The target was shikimate kinase from Mycobacteriales, an enzyme of the pathway that supplies aromatic amino acids. The site on it was a patch of helices, loops and a short strand, where hydrophobic side chains lay beside acidic ones.

Target sequence: MGAVGFAPLCVFVGLPGSGKTTAGKRLSRALQLPFLDTDQVIEEQYGKSCGEVFAELGESAFREIEEDVVAECLAHHEGILALGGGAVLSSRTRTLLAEVPVIFLDISAAEGIRRTADTSTRPVLAAKDPAEHYRQLRRIRRPYYQEVADLTIRPEHRKPLDVIDGICAFLGRARLTADVDDD

The starting design was a helical minibinder of 68 residues: MRRLSFREFFAIMKRAARSPMGDEELERFLRSTLEEYLESMGPSADPEIRRELEELIRKLLEKRRRRR

In silico complex, binder last:
């Protein structure tokens, strides 16, 4: 019990386009705590994007790397942590998340499709129906996000400050800065 | 009156959910612990906070029932 401390204040999960990074950085500013994203840790370790690492190693090897990175971050990162969208597919990761406050940013399929349309267009990936691909991804993963979440937020049509205030209230924390509105 | 931090409250809730308590006893404990936590926050806790923490309790109880 005392030997297995989890360092983060909270962990964000959710699909691509849910706003994990944006919300995490805003909360980081509001509470003056550092922000870390497990996808960024993997990219720094390999010197290339997560998409490239995934393509080179295949899904199984990528998920093993991701599991280890997540475990390391949960052990040592004293701040706000965001997980890559597929991290919850690992049962090991889901077990570790039971001990830390997890925030699920739950957006509709329509909103997620809209938000990722401009940033996810690669010629080879755009040959099929990207909207249907997103809906399938959501169907597969959303039960896992729901399983691990301690707080679920639907950020659509909500002001960023209201989202941050709700999270702070849940965590029993007061904002340390009044000025966390959009950069 | 004892002051509970959120982290203490969260740990107590999670530990109780893993305990051998019966389901009725567990629910009473979780709800009593929530009231103690909200009381320590001041005279009128934000209704949104109570709603979200009551939902956490429901999730913990639901997970317990699925393991039976």
């Amino acid at each position: 019990m005392g030997a297995v401390g989890f360092a983060p204040l909270c962990v964000f999960v959710g699909l691509p386009g849910s706003g994990k990074t944006t919300a995490g950085k805003r909360l980081s500013r509001a509470l003056q705590l550092p922000f870390l994203d497990t996808d960024q840790v993997i990219e720094e370790q390999y010197g290339k994007s997560c998409g490239e690492v995934f393509a080179e190693l295949g899904e199984s090897a990528f998920r093993e790397i991701e599991e280890d990175v997540v475990a390391e971050c949960l052990a040592h990162h004293e701040g706000i942590l965001a997980l890559g969208g597929g991290a919850v597919l690992s049962s090991r990761t889901r077990t570790l998340l039971a001990e830390v406050p997890v925030i699920f940013l739950d957006i509709s399929a329509a909103e997620g499709i809209r938000r990722t349309a401009d940033t996810s267009t690669r010629p080879v990936l755009a040959a099929k129906d990207p909207a249907e691909h997103y809906r399938q991804l959501r169907r597969i993963r959303r039960p896992y996000y729901q399983e691990v979440a301690d707080l679920t937020i639907r950020p659509e049509h909500r002001k960023p400050l209201d989202v941050i205030d709700g999270i702070c209230a849940f965590l029993g924390r007061a904002r340390l800065t009044a000025d966390v509105d959009d950069d | 009156m004892r002051r509970l931090s959120f982290r203490e409250f969260f740990a107590i809730m999670k530990r109780a959910a893993r305990s051998p308590m019966g389901d009725e006893e567990l629910e009473r404990f979780l709800r009593s612990t929530l009231e103690e936590y909200l009381e320590s926050m001041g005279p009128s806790a934000d209704p949104e906070i109570r709603r979200e923490l009551e939902e956490l309790i429901r999730k913990l109880l639901e997970k317990r029932r699925r393991r039976r």

Nothing here was measured; every structure and every outcome is a computed prediction. Each round altered the working design, meaning the best one so far, and was compared with it.

## Round 1: F10→I

We began in the binder's first helix with F10→I, replacing a ring that rested on target V100, P101 and D150. The predicted effect was strongly negative. No reliable binding pose emerged, perhaps because a shorter, branched side chain could not cover the same surface.

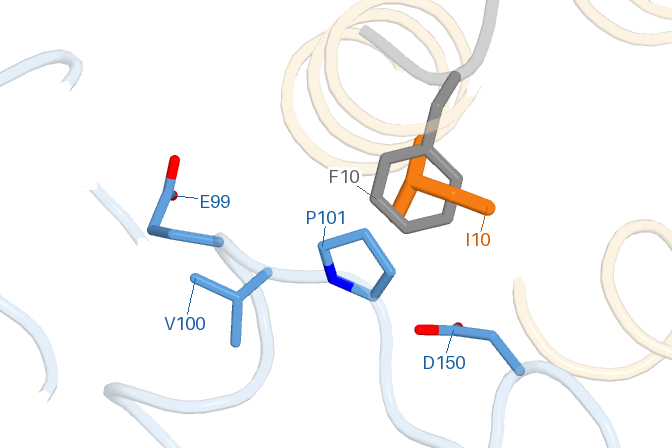
F10→I is shown with target E99, V100, P101 and D150, the old side chain in gray, the new one in orange and target residues in blue. These views use one predicted model apiece and draw its polar contacts as dashes; some don't hold up in repeat predictions, and the text doesn't count them.

## Round 2: Y37→D

Next came Y37→D in the second helix, where the tyrosine only grazed target G172. This variant ranked far lower and could not be placed with confidence. So slight a contact did not explain the loss; the tyrosine may have supported the binder's own fold.

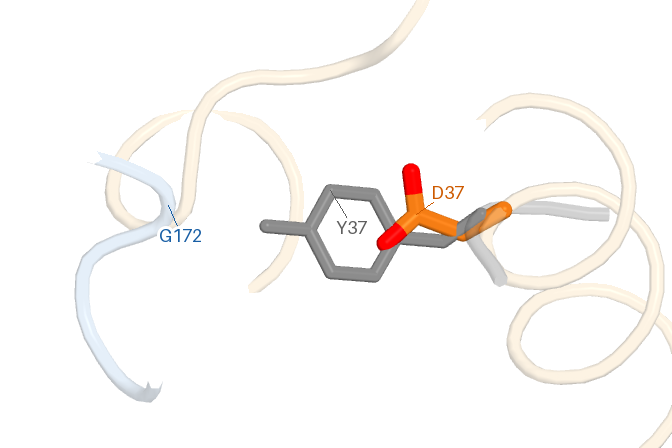
Y37→D is overlaid on the earlier pose beside target G172.

## Round 3: F6→K

The replacement F6→K removed a binder ring nestled against target P101, F170 and L171. It was predicted to weaken binding greatly, and left no convincing pose. A charged lysine was probably costly to bury among those nonpolar residues.

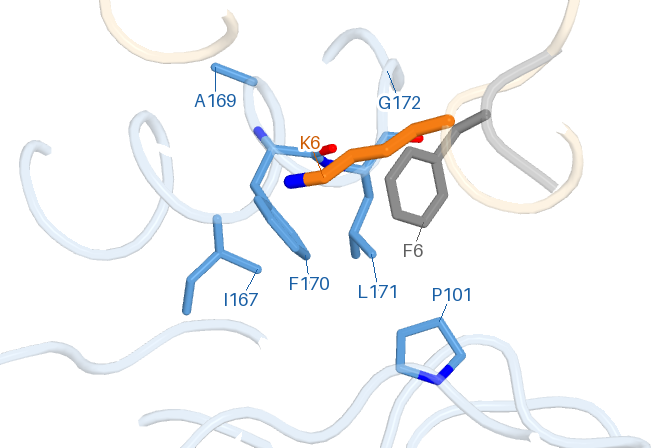
F6→K is laid onto the earlier pose near target P101, F170 and L171.

## Round 4: K14→W and R18→D

Here K14→W and R18→D came together. Binder K14 had a salt bridge to target D150 and a hydrogen bond to the backbone of target A98, while binder R18 paired with target E99. The combination was computed to be highly unfavorable, with no dependable pose. Losing both positive charges beside an acidic surface was a plausible cause, though neither replacement could be blamed separately.

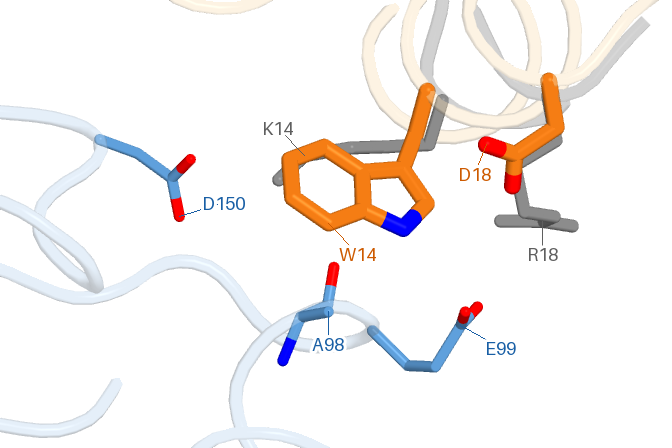
K14→W and R18→D are overlaid on the earlier pose with target A98, E99 and D150.

## Round 5: K14→I

K14→I changed only the lysine that reached target A98 and D150. It was expected to reduce affinity sharply. The placement was again uncertain, and since isoleucine can make neither of the lysine's polar bonds, those bonds probably mattered.

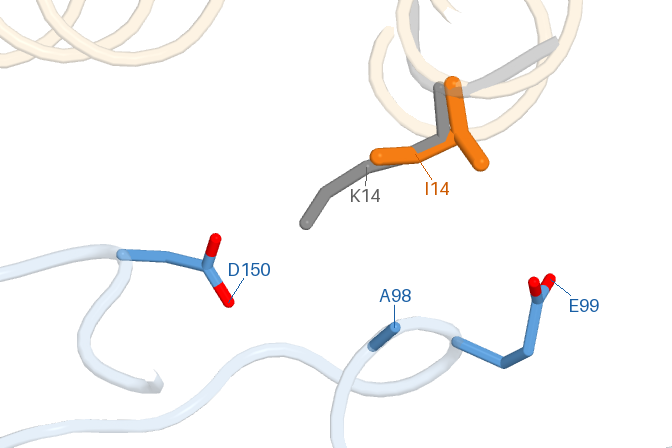
K14→I is laid onto the earlier pose beside target A98, E99 and D150.

## Round 6: Y37→G

With Y37→G, the side chain that brushed target G172 disappeared altogether. The variant ranked far lower, without a trustworthy pose. Glycine may have loosened the second helix or left a hole inside the binder.

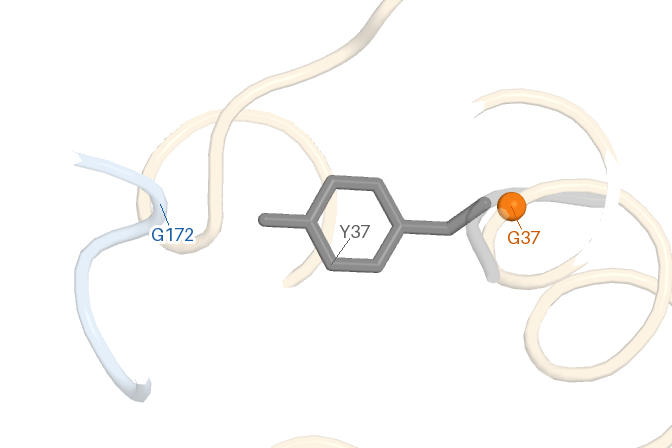
Y37→G is superimposed on the earlier pose near target G172.

## Round 7: I49→W

In the third helix, I49→W enlarged a residue that leaned on target A169. The predicted effect was negative. No pose was well supported, possibly because tryptophan needed more room than this spot offered.

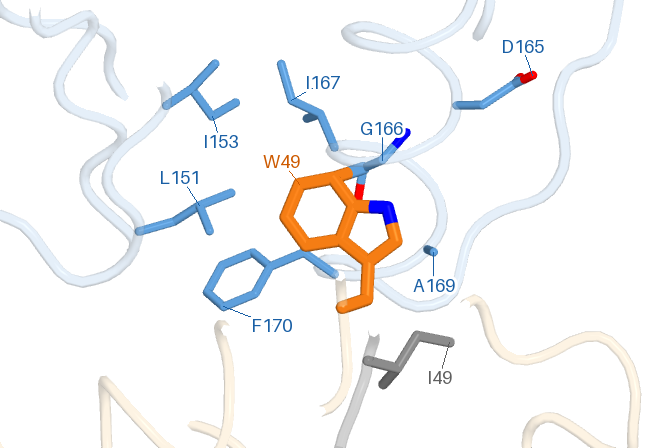
I49→W is shown near target D165, G166, A169 and F170.

## Round 8: L56→W

Further along that helix, L56→W enlarged a residue lying against target D150. This was predicted to strengthen binding greatly, and the variant replaced the start as the working design.

The tryptophan still lay against D150, but also hydrogen-bonded to it and reached target F170. An indole offers both a broad nonpolar face and an NH donor, which likely suited this mixed surface. Meanwhile, binder K63 gained hydrogen bonds to the target backbone at Q146 and A149, while binder K14 and K59 lost theirs to target A98 and A149, respectively.

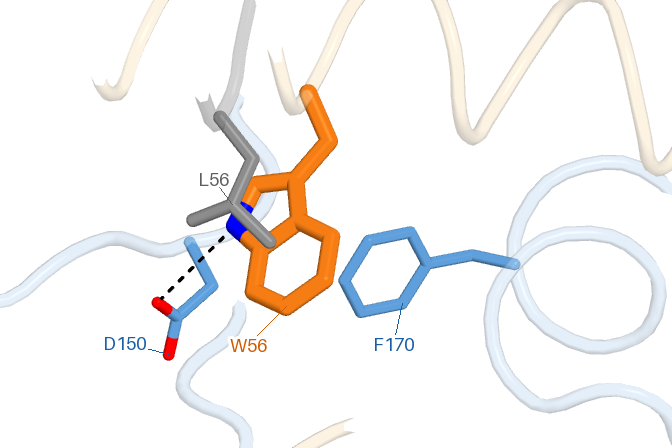
L56→W is shown with target D150 and F170.

## Round 9: E52→L

E52→L replaced a glutamate that by now sat against target F170. The change was computed to be favorable and was carried forward. Leucine touched target G166 and A169 as well as F170, and this nonpolar stretch presumably accepted it more readily than a charge.

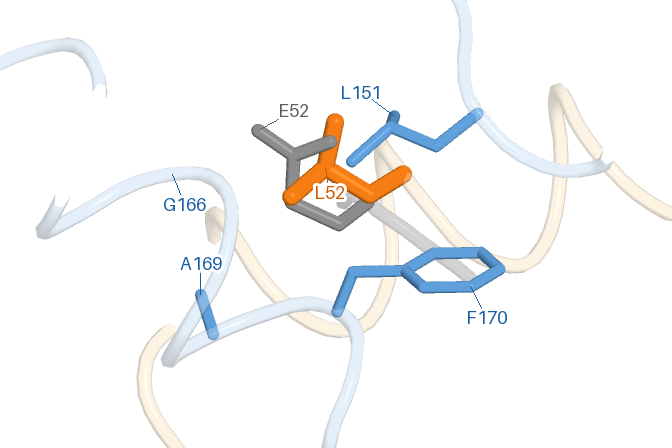
E52→L appears among target L151, G166, A169 and F170.

## Round 10: I49→V

I49→V trimmed the side chain resting on target A169. The ranking hardly moved, so the working design kept isoleucine. Valine held the same contact, suggesting that the extra carbon contributed little.

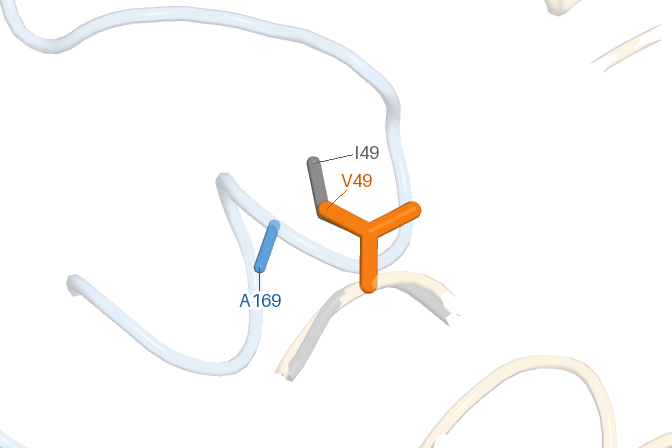
I49→V is shown beside target A169.

## Round 11: F10→W

F10→W put a larger ring where phenylalanine met target V100, P101 and D150. It was expected to reduce affinity and was set aside. Tryptophan kept P101 and D150 but traded V100 for target F170, while binder F6 lost F170 and binder E48 settled against target A169. The larger ring may have crowded its neighbor F6.

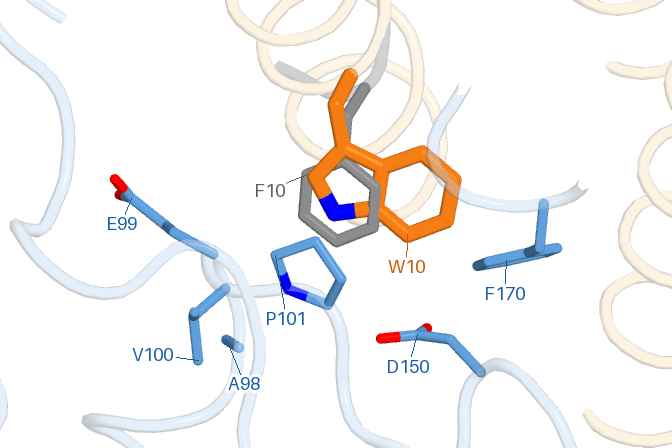
F10→W appears with target V100, P101, D150 and F170.

## Round 12: Y37→T

Y37→T put a small polar residue in place of the tyrosine skimming target G172. The predicted effect was strongly negative. Threonine made no lasting target contact, and the binder shifted: its I49 and L52 left target A169, its F10 exchanged target V100 for L151, and its K14 bonded to the target backbone at L97 and V100. All the replacements tried at position 37 thus fitted the idea that tyrosine held the binder in shape.

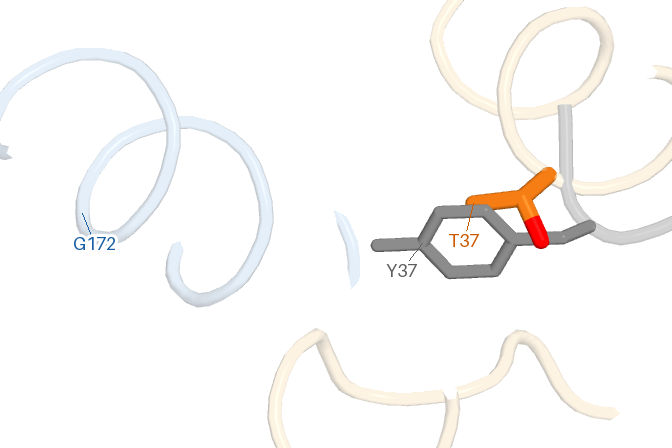
Y37→T is shown near target G172.

## Round 13: E48→L and I49→A

Two neighbors changed together, E48→L and I49→A. The glutamate had scarcely reached target A169, whereas the isoleucine rested on it. The pair ranked higher, and both entered the working design.

Binder L48 lay against target A169 and R175, and binder A49 retained A169. Binder D46 gained a salt bridge to R175, although binder L52 lost A169. The new contacts with R175 may explain the gain, but neither replacement was tested alone.

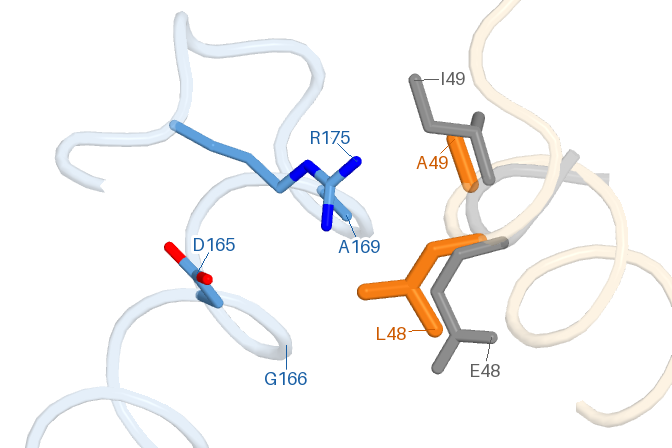
E48→L and I49→A are shown with target D165, G166, A169 and R175.

## Round 14: K59→N

K59→N shortened a residue that was then hydrogen-bonded to target T152. Predicted binding was essentially unchanged, and lysine stayed. Asparagine lost that bond and merely brushed target A149 and D150, so the bond was probably worth little.

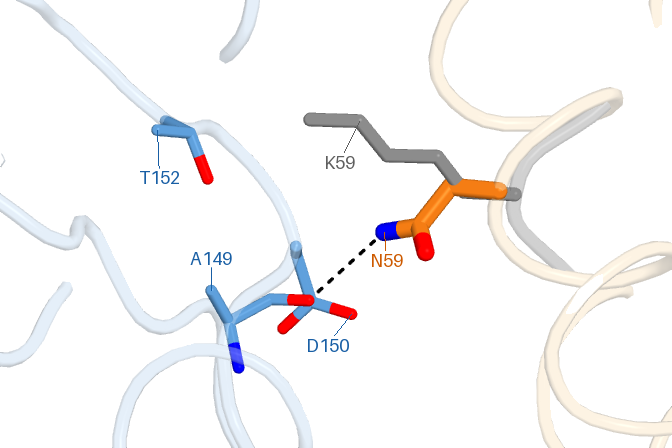
K59→N appears beside target A149, D150 and T152.

## Round 15: P43→R and L53→Y

P43→R changed a loop residue with no stable target contact, and L53→Y changed one lying on target F170. Together they were computed to be about neutral, and neither was kept. The arginine found no steady partner. The tyrosine stayed on F170 and hydrogen-bonded to the target backbone at A169 and F170, but binder D46 and L48 lost their salt bridge and packing with target R175. Gains and losses may have cancelled.

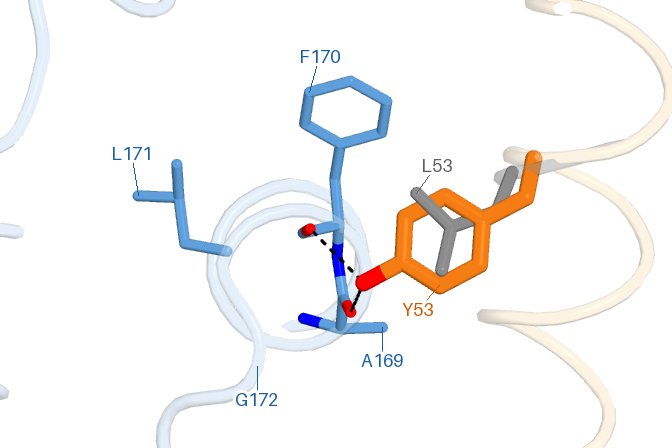
L53→Y is shown with target A169, F170, L171 and G172.

## Round 16: F6→L

F6→L exchanged the binder ring on target P101, F170 and L171 for a smaller hydrophobic group. It was predicted to weaken binding severely. Leucine touched target L9 and L171 but missed P101 and F170. Among other rearrangements, binder F10 moved from target V100 and D150 to F170, and binder D46 lost its salt bridge. Taken with the lysine result, this suggested that the position needed the ring's size and shape as well as its hydrophobicity.

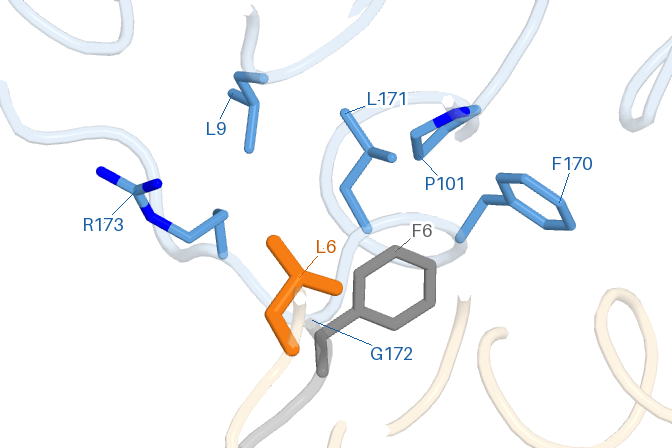
F6→L appears near target L9, P101, F170 and L171.

## Round 17: L52→G

L52→G removed the side chain covering target G166 and F170. The variant ranked far lower. Glycine hardly reached F170, binder L48 lost target A169 and R175, and binder D46 gave up its salt bridge for contact with A169. Lost packing and a more flexible helix could both have contributed.

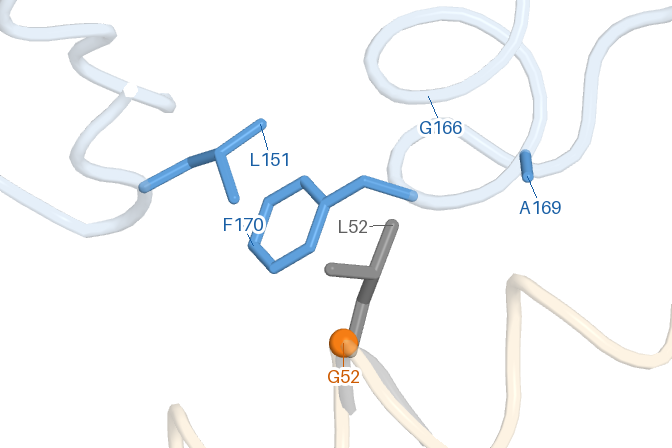
L52→G is shown with target L151, G166, A169 and F170.

## What the predictions favored

The best design came from round 13. It carried E48→L, I49→A, E52→L and L56→W, ranked far higher than the start, and had a confidently predicted interface.

Final sequence: MRRLSFREFFAIMKRAARSPMGDEELERFLRSTLEEYLESMGPSADPLARRLLEEWIRKLLEKRRRRR

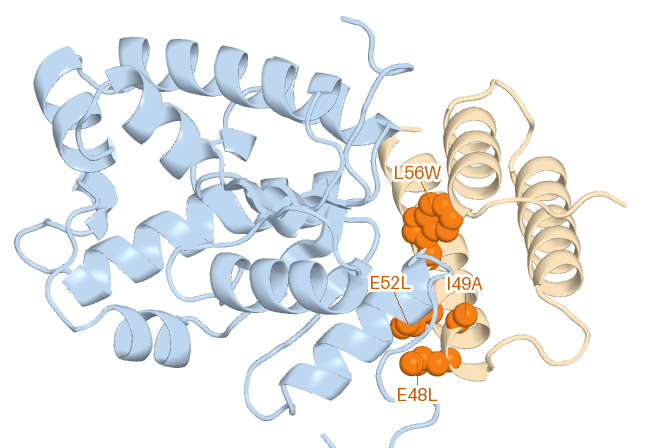
The final complex shows the target in pale blue and the binder in pale orange, with side chains that differ from the start as orange spheres.

On the binder's first helix, the predictions favored phenylalanine at positions 6 and 10, covering the target's patch of V100, P101, F170 and L171. Beside them, they favored lysine at 14 facing target D150. Binder R18 paired with target E99, though its contribution was never isolated.

On the third helix, they favored tryptophan at 56, spanning target D150 and F170, and leucine at 52, against target G166 and F170. Leucine at 48 and alanine at 49 were favored as a pair, accompanied by a salt bridge from binder D46 to target R175. Binder L53 added packing on F170, and binder R7 and K63 bonded to the target backbone, though those two were never varied.

The predictions argued against lysine or leucine at binder position 6, isoleucine or tryptophan at 10, losing the charge at 14, tryptophan's bulk at 49, and glycine at 52. They also favored keeping binder Y37, which hardly met the target but may have held the contacting helices in place.